A lysine at the end of a helix, next to a tyrosine, was the landmark of this site on a Clostridium acylphosphatase. The binder was an antibody Fv, numbered here sequentially along each chain. All structures and outcomes below were computed, and none was verified by experiment.

Target: MVRKSLIIKGKVQGVGFRFFNKLSCNGLMLTGFAKNLDNGDVLVEVQGNLSDIDKLINILYKGNGFCKTSSIKITDIPLNHNEKNFNMY

Starting design: VH: EVQLVQSGPEVKKPGASIKVSCRASGYTFGFYYITWVRQAPGQGLEWMGWILPSLGFTNSAQKFQGRVTMTTDTSTSTAYMEVRSLRSDDTAVYYCARDDPPGPPSNTLLYWGQGTLVTVSS VL: DIVMTQSPLSLPVTLGQPASISCRSSRGLPEINGSYFLNWFQQRPGQSPRRLIHNVSSRASGVPDRFSGSGSRTDFTLKISRVEAEDVGVYYCMQSGPSSYTFGQGTKVEIK

Backbone model:
Amino acid sequence: MVRKSLIIKGKVQGVGFRFFNKLSCNGLMLTGFAKNLDNGDVLVEVQGNLSDIDKLINILYKGNGFCKTSSIKITDIPLNHNEKNFNMY
Amino acid sequence: EVQLVQSGPEVKKPGASIKVSCRASGYTFGFYYITWVRQAPGQGLEWMGWILPSLGFTNSAQKFQGRVTMTTDTSTSTAYMEVRSLRSDDTAVYYCARDDPPGPPSNTLLYWGQGTLVTVSS
Amino acid sequence: DIVMTQSPLSLPVTLGQPASISCRSSRGLPEINGSYFLNWFQQRPGQSPRRLIHNVSSRASGVPDRFSGSGSRTDFTLKISRVEAEDVGVYYCMQSGPSSYTFGQGTKVEIK
């Protein structure tokens, strides 16, 4: 059980990216959130099994054909022990 | 042990279609992309596209959009790649490969099928 | 699409001597945490491709340490410190970006 912060740059706002992220996290049983940032980036915090988080990162990197990720910055962050869902903000 | 076993060689006429299968074993199929790569005789490697079996996400190289369809059958852990409206320059060995997450350690395209020769001739 | 250009395309080498293969991208490669997704493959005659290196410099399991990768942004290099007979084949770089994968043209390594 680990938690990661992902700062995702590219064509990632206004293209269904946060919903795409939620769908992927539900399939991988990951909790967290996705949030649009003012500078056009998306912040994703995600918690769960490390191997499943790596699969999510691959999914977000490749996109759904409409999103275009140019970079992802990944950092380890403290667990959120009360988190049950993946939310869009 | 991860294995990808592809269907056998085929000869096709121009205008026909071909559907190549790639059966995966030794891992949980659903959340690893399958990527398709081809190699014409005497030529280099050419990426065709990928598919995520669990969610059906696909992308393909622009030159193949409109002619290539990638699908999977999760009940048999099998990926399929179909090329329609075949031309003689589609003659190639077609490979599937398991596409792993890009983090370290990364196994991006570490596991390859044996290849399927498709010959397109009149 | 990002174009990957290899140099040289043909590389005759003497056994025991070093070899170097260049790969240049048409623009800066996408990255995660400062790592570029630049891969190297070896294809021996009659075989499927074999990945040697991922993330510029990380060797796959079972790849001898005489193979090394380096570079950043647009300029990448595969080196073989001492060429052995088994190193004959075609070497490809590949960028594994989010929109598409593209291979270099290949570099044929052969013993002279």

At the start, the heavy chain covered the target's helices, the light chain reached Tyr61 and the strand around Ile72, and both met at that lysine, Lys62.

## Trial 1: heavy-chain 33

Tryptophan in place of heavy-chain Tyr33 was predicted to weaken binding. Tyrosine had rested against the target's Asn58, Ile59 and Lys62. Tryptophan lost Asn58, and heavy-chain Phe57 left Ile59, suggesting that the larger ring fitted poorly.

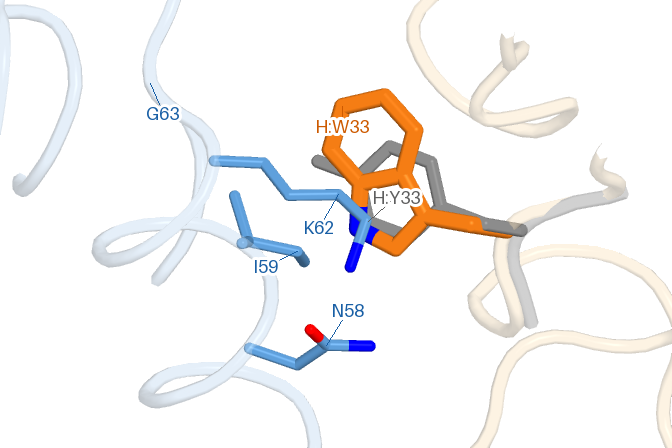
Tryptophan (orange) in place of heavy-chain Tyr33 (gray), with target Asn58, Ile59, Lys62 and Gly63 in blue. Here and below, any dashes link polar atoms that lie close in one sampled model; some don't hold up in repeat predictions, and the text doesn't count them.

## Trial 2: heavy-chain 110

Modeling suggested that aspartate in place of heavy-chain Leu110 cost affinity. Neither residue consistently touched the target, so the effect was probably indirect. The light chain gained contacts, while heavy-chain Phe31, Tyr32 and Tyr33 each lost some.

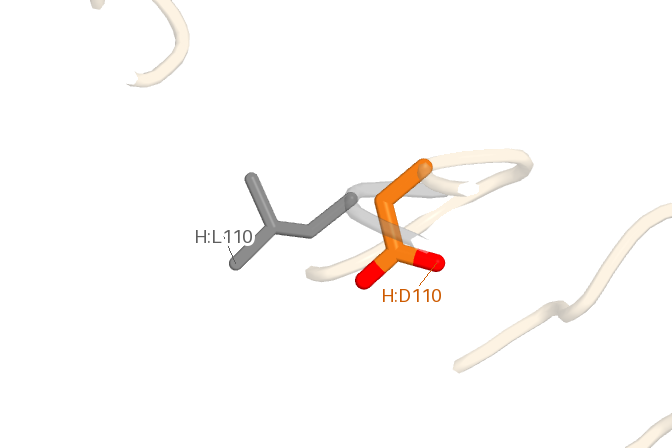
Aspartate in place of heavy-chain Leu110, with no target residue near enough to draw.

## Trial 3: light-chain 31 and 33

Serine in place of light-chain Glu31, with glutamate in place of light-chain Asn33, was predicted to bind more loosely than the current lead. Both original residues had formed backbone hydrogen bonds with the target's Ile72. These disappeared, though a bond to Ile74 survived. Losing the strand pairing probably mattered, but neither mutation was tested alone.

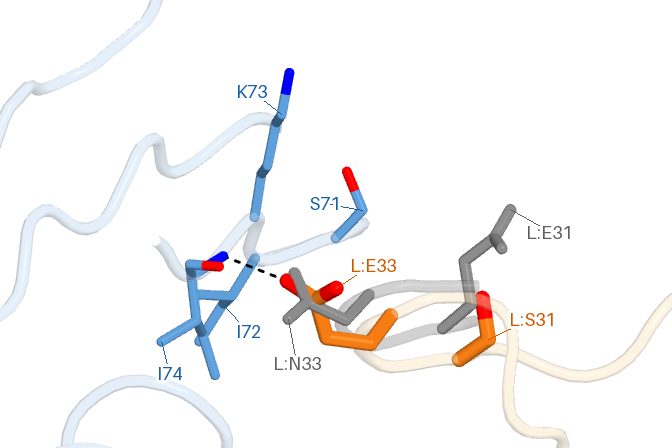
Serine and glutamate in place of light-chain Glu31 and Asn33, beside target Ser71 through Ile74.

## Trial 4: light-chain 101

Aspartate in place of light-chain Tyr101 was predicted to make a better binder. A hydrogen bond to the target's Lys62 became a salt bridge, plausibly a better match for its positive charge. Heavy-chain Tyr33 also gave up Asn58 and gained hydrogen bonds to the backbone of Ile59 and Gly63. This became the current lead.

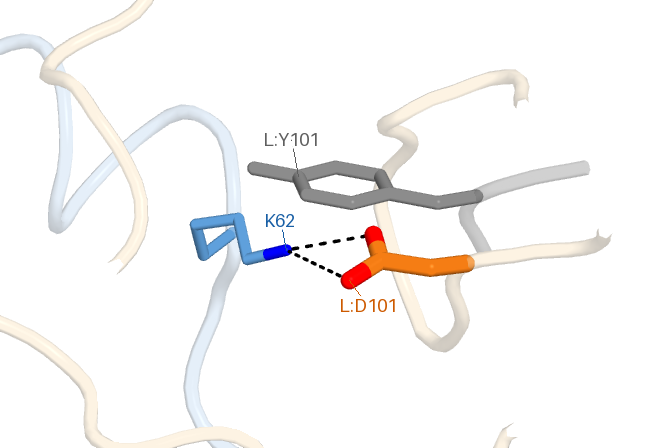
Aspartate in place of light-chain Tyr101, with target Lys62.

## Trial 5: light-chain 37

With histidine in place of light-chain Phe37, modeled binding appeared diminished. Both rings lay against the target's Tyr61, but the smaller, more polar histidine may have been a poorer partner. Heavy-chain Phe31 also lost touch with Ile59.

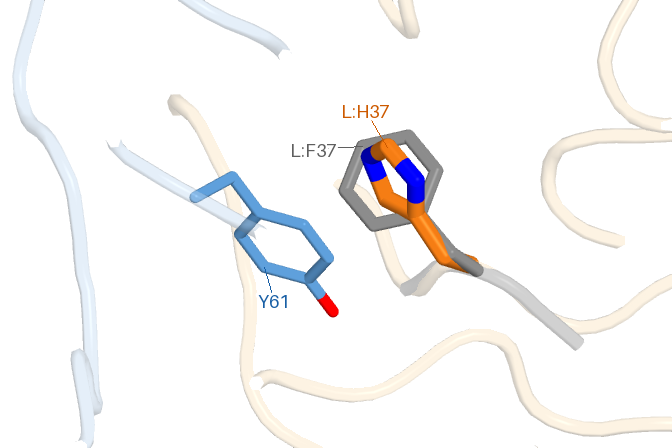
Histidine in place of light-chain Phe37, with target Tyr61.

## Trial 6: light-chain 30 and 37

With leucine in place of light-chain Pro30 and valine in place of light-chain Phe37, the predicted association deteriorated. Both still touched the target's Tyr61, although position 30 traded Ser70 for Thr69. Heavy-chain Leu52 and Leu55 lost Phe20, hinting that reshaping around Tyr61 disturbed the wider fit.

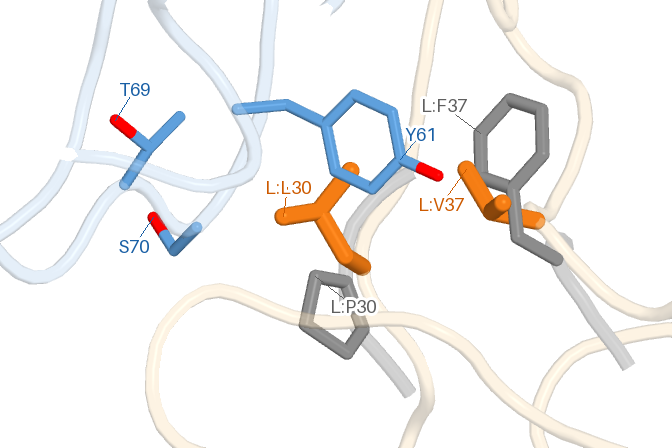
Leucine and valine in place of light-chain Pro30 and Phe37, near target Tyr61, Thr69 and Ser70.

## Trial 7: light-chain 30

Asparagine in place of light-chain Pro30 brought a computed loss of binding. It met the target's Tyr61 and Ser70 just as proline had, so the contacts did not explain the result.

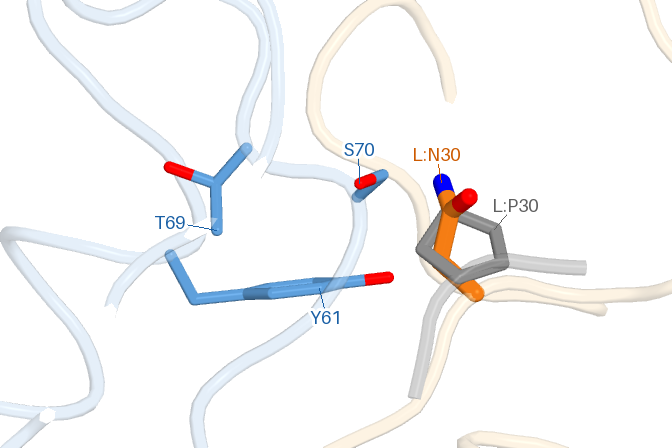
Asparagine in place of light-chain Pro30, near target Tyr61, Thr69 and Ser70.

## Trial 8: light-chain 30 and 32

Modeling suggested that lysine in place of light-chain Pro30, with leucine in place of light-chain Ile32, sharply reduced affinity. Both positions lost the target's Tyr61, and position 32 also lost Ile74. Between them, light-chain Glu31 lost its backbone bonds to Ser70 and Ile72. Either mutation could have pulled the loop off the strand.

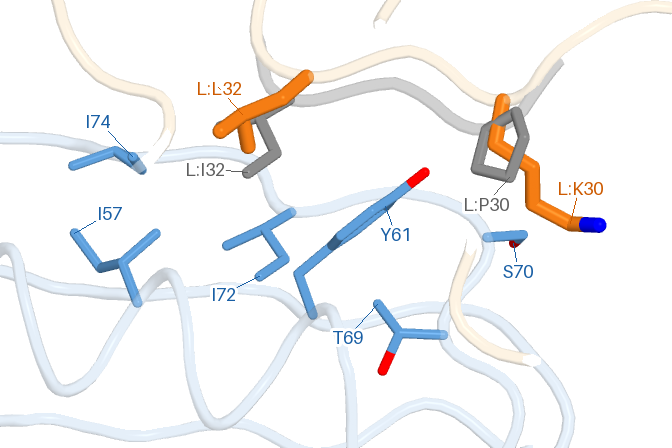
Lysine and leucine in place of light-chain Pro30 and Ile32, near target Tyr61, Ser70, Ile72 and Ile74.

## Trial 9: heavy-chain 102 and light-chain 101

Serine in place of heavy-chain Pro102, with tyrosine in place of light-chain Asp101, was expected to bind about as well as the current lead. The salt bridge to the target's Lys62 reverted to a hydrogen bond. Serine left proline's contact with Asn58 and only grazed Asp54, but heavy-chain Gly103 and Pro104 engaged Asp54, perhaps compensating. Neither mutation was kept.

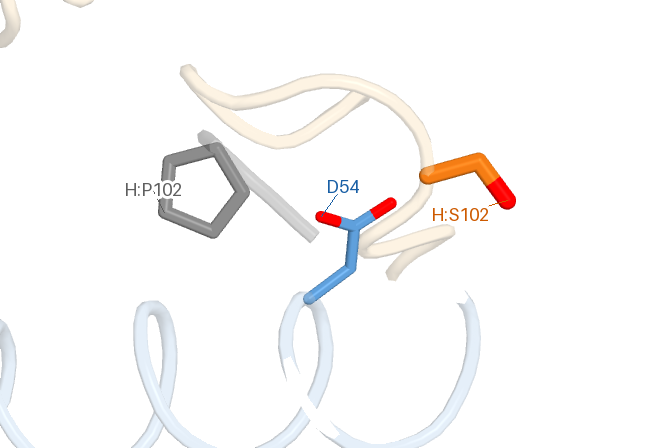
Serine in place of heavy-chain Pro102 near target Asp54, with the old binder overlaid on the new pose.

## Trial 10: heavy-chain 100 and light-chain 30

Glutamate in place of heavy-chain Asp100, with arginine in place of light-chain Pro30, was predicted to make a far poorer binder. Position 100 only brushed the target's Asn58 either way. Arginine added hydrogen bonds to the backbone of Tyr61 and Thr69, but light-chain Glu31 again lost its strand pairing. As with lysine, a long, positive side chain at 30 was the suspect, though it was not isolated.

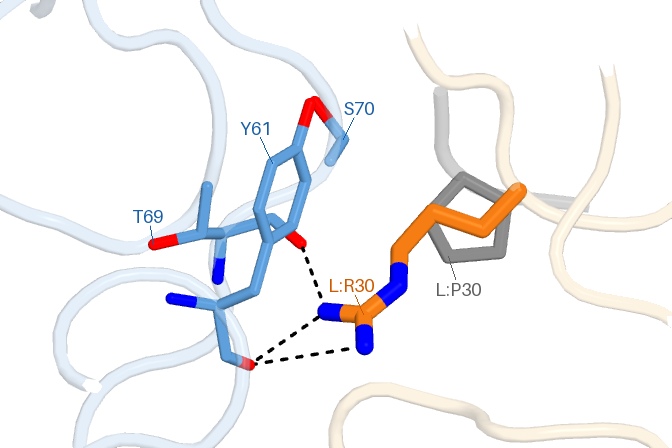
Arginine in place of light-chain Pro30, near target Tyr61, Thr69 and Ser70.

## Trial 11: heavy-chain 57 and 100

With histidine in place of heavy-chain Phe57 and leucine in place of heavy-chain Asp100, modeled binding appeared unaffected. Histidine kept the ring's contacts with the target's Phe20 and Asn64, and leucine gave up only a marginal touch on Asn58. Both positions seemed tolerant, and the current lead stayed.

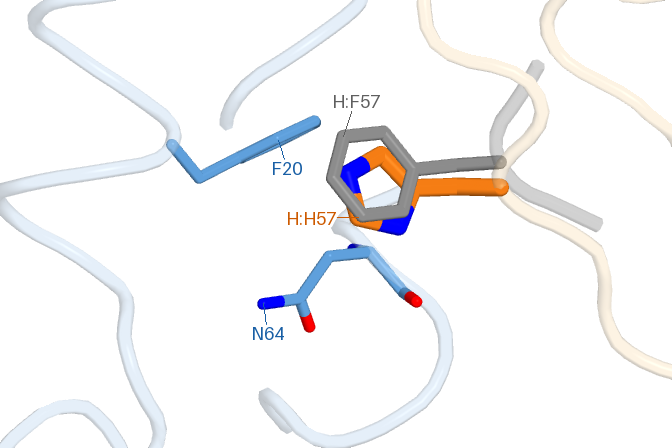
Histidine in place of heavy-chain Phe57, with target Phe20 and Asn64.

## Trial 12: heavy-chain 99

With glutamine in place of heavy-chain Asp99, the predicted association held. A salt bridge to the target's Lys62 faded to a glancing contact, while the backbone of light-chain Gly97 gained a hydrogen bond to that lysine. With light-chain Asp101 still present, this acid was apparently dispensable. The mutation was not kept.

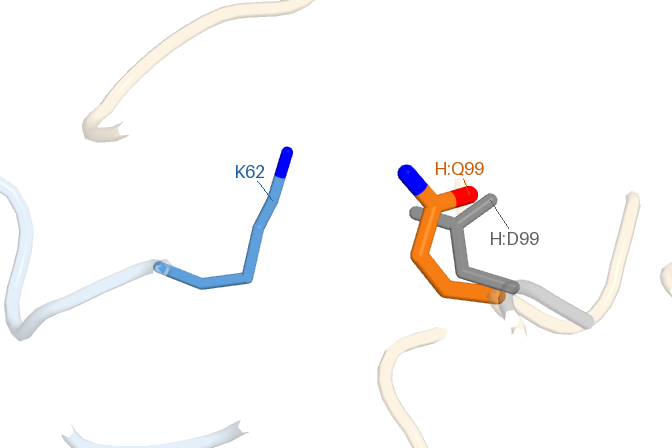
Glutamine in place of heavy-chain Asp99, with target Lys62.

## Trial 13: heavy-chain 52

Phenylalanine in place of heavy-chain Leu52 produced no real change in computed binding. Both sat against the target's Phe20 and Ile59, a greasy patch that seemed to accept either hydrophobic shape. Leucine stayed.

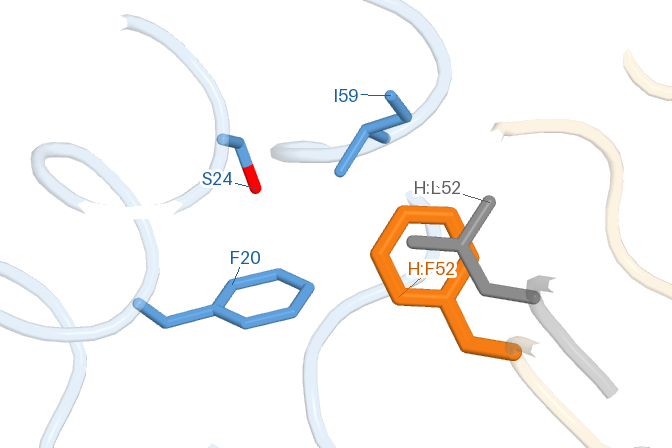
Phenylalanine in place of heavy-chain Leu52, near target Phe20, Ser24 and Ile59.

## Trial 14: heavy-chain 99 and light-chain 99

Modeling suggested that proline in place of heavy-chain Asp99, with lysine in place of light-chain Ser99, lowered affinity. Proline abandoned the salt bridge to the target's Lys62, while the new lysine kept serine's backbone bond to it and added contacts with Gly65 and Cys67. Since glutamine had shed that bridge harmlessly, proline's rigidity or added positive charge near Lys62 and Lys68 seemed likelier causes.

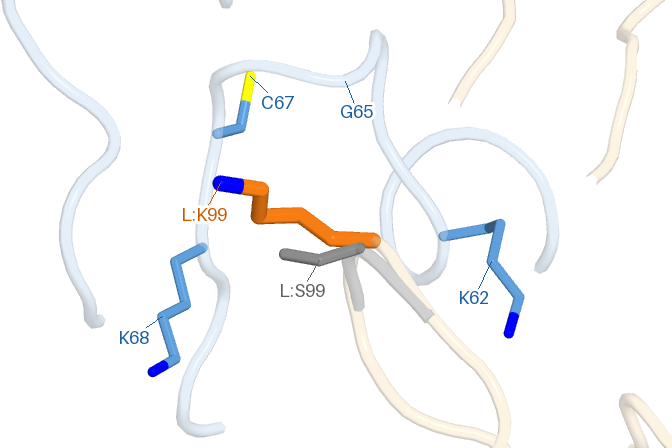
Lysine in place of light-chain Ser99, near target Lys62, Gly65, Cys67 and Lys68.

## Trial 15: heavy-chain 33

Aspartate in place of heavy-chain Tyr33 was predicted to bind far more loosely than the current lead. Tyrosine had covered the target's Ile59 and Lys62 and hydrogen-bonded to the backbone of Ile59 and Gly63. Aspartate only skimmed Asn58 and Lys62, and nearby packing on Ile59 and Phe20 was lost. Taken with tryptophan, this suggested a need for tyrosine's particular size and hydroxyl.

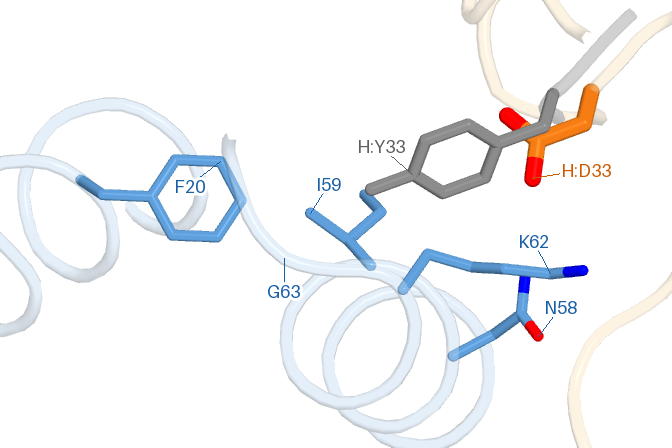
Aspartate in place of heavy-chain Tyr33, near target Phe20, Asn58, Ile59, Lys62 and Gly63.

## Trial 16: heavy-chain 99 and light-chain 30

Glutamate in place of heavy-chain Asp99, with alanine in place of light-chain Pro30, was predicted to improve on the current lead. Glutamate preserved the salt bridge to the target's Lys62, and alanine still touched Tyr61 and Ser70. Light-chain Gly97 and Ser99 gained hydrogen bonds to Lys62 and Cys67, although light-chain Arg27 came near the like-charged Lys68. A longer acid or a smaller residue at 30 may have let the loops settle, but the credit could not be divided. Both were kept.

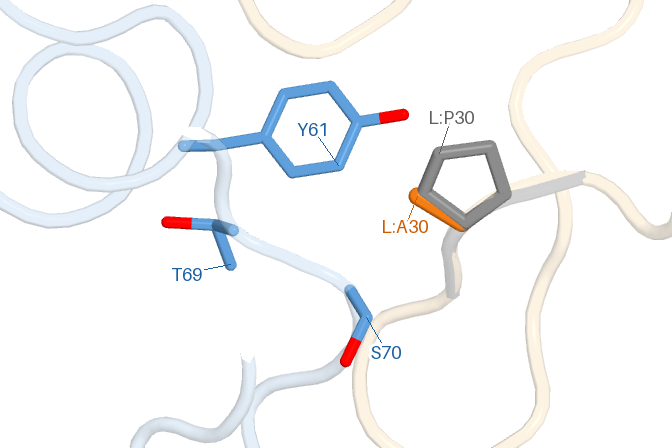
Alanine in place of light-chain Pro30, near target Tyr61, Thr69 and Ser70.

## The resulting design

The best design carried heavy-chain Glu99 with light-chain Ala30 and Asp101. It was predicted to bind far better than the start, with a confidently modeled interface.

Final design: VH: EVQLVQSGPEVKKPGASIKVSCRASGYTFGFYYITWVRQAPGQGLEWMGWILPSLGFTNSAQKFQGRVTMTTDTSTSTAYMEVRSLRSDDTAVYYCAREDPPGPPSNTLLYWGQGTLVTVSS VL: DIVMTQSPLSLPVTLGQPASISCRSSRGLAEINGSYFLNWFQQRPGQSPRRLIHNVSSRASGVPDRFSGSGSRTDFTLKISRVEAEDVGVYYCMQSGPSSDTFGQGTKVEIK

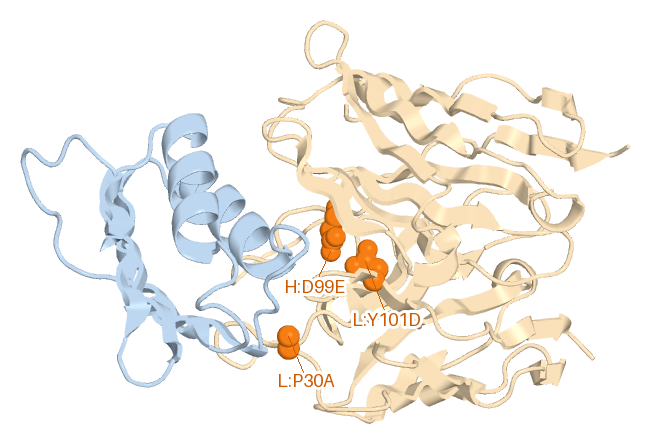
The final complex, with the target pale blue, the binder pale orange and the changed side chains as orange spheres.

## What this target wanted

The predictions favored acids around the target's Lys62, at light-chain 101 and heavy-chain 99, though neither proved indispensable. They favored tyrosine at heavy-chain 33 for packing and hydrogen bonding, and either leucine or phenylalanine at heavy-chain 52 against Phe20 and Ile59.

Against the target's Tyr61, they favored phenylalanine at light-chain 37 and a compact, nonpolar residue at light-chain 30. Light-chain Glu31, Ile32 and Asn33 were best left holding the strand from Ser70 to Ile74.

The changes to avoid were tryptophan or aspartate at heavy-chain 33, aspartate at heavy-chain 110, larger or polar residues at light-chain 30, and anything that broke the strand pairing, even when it offered new hydrogen bonds elsewhere.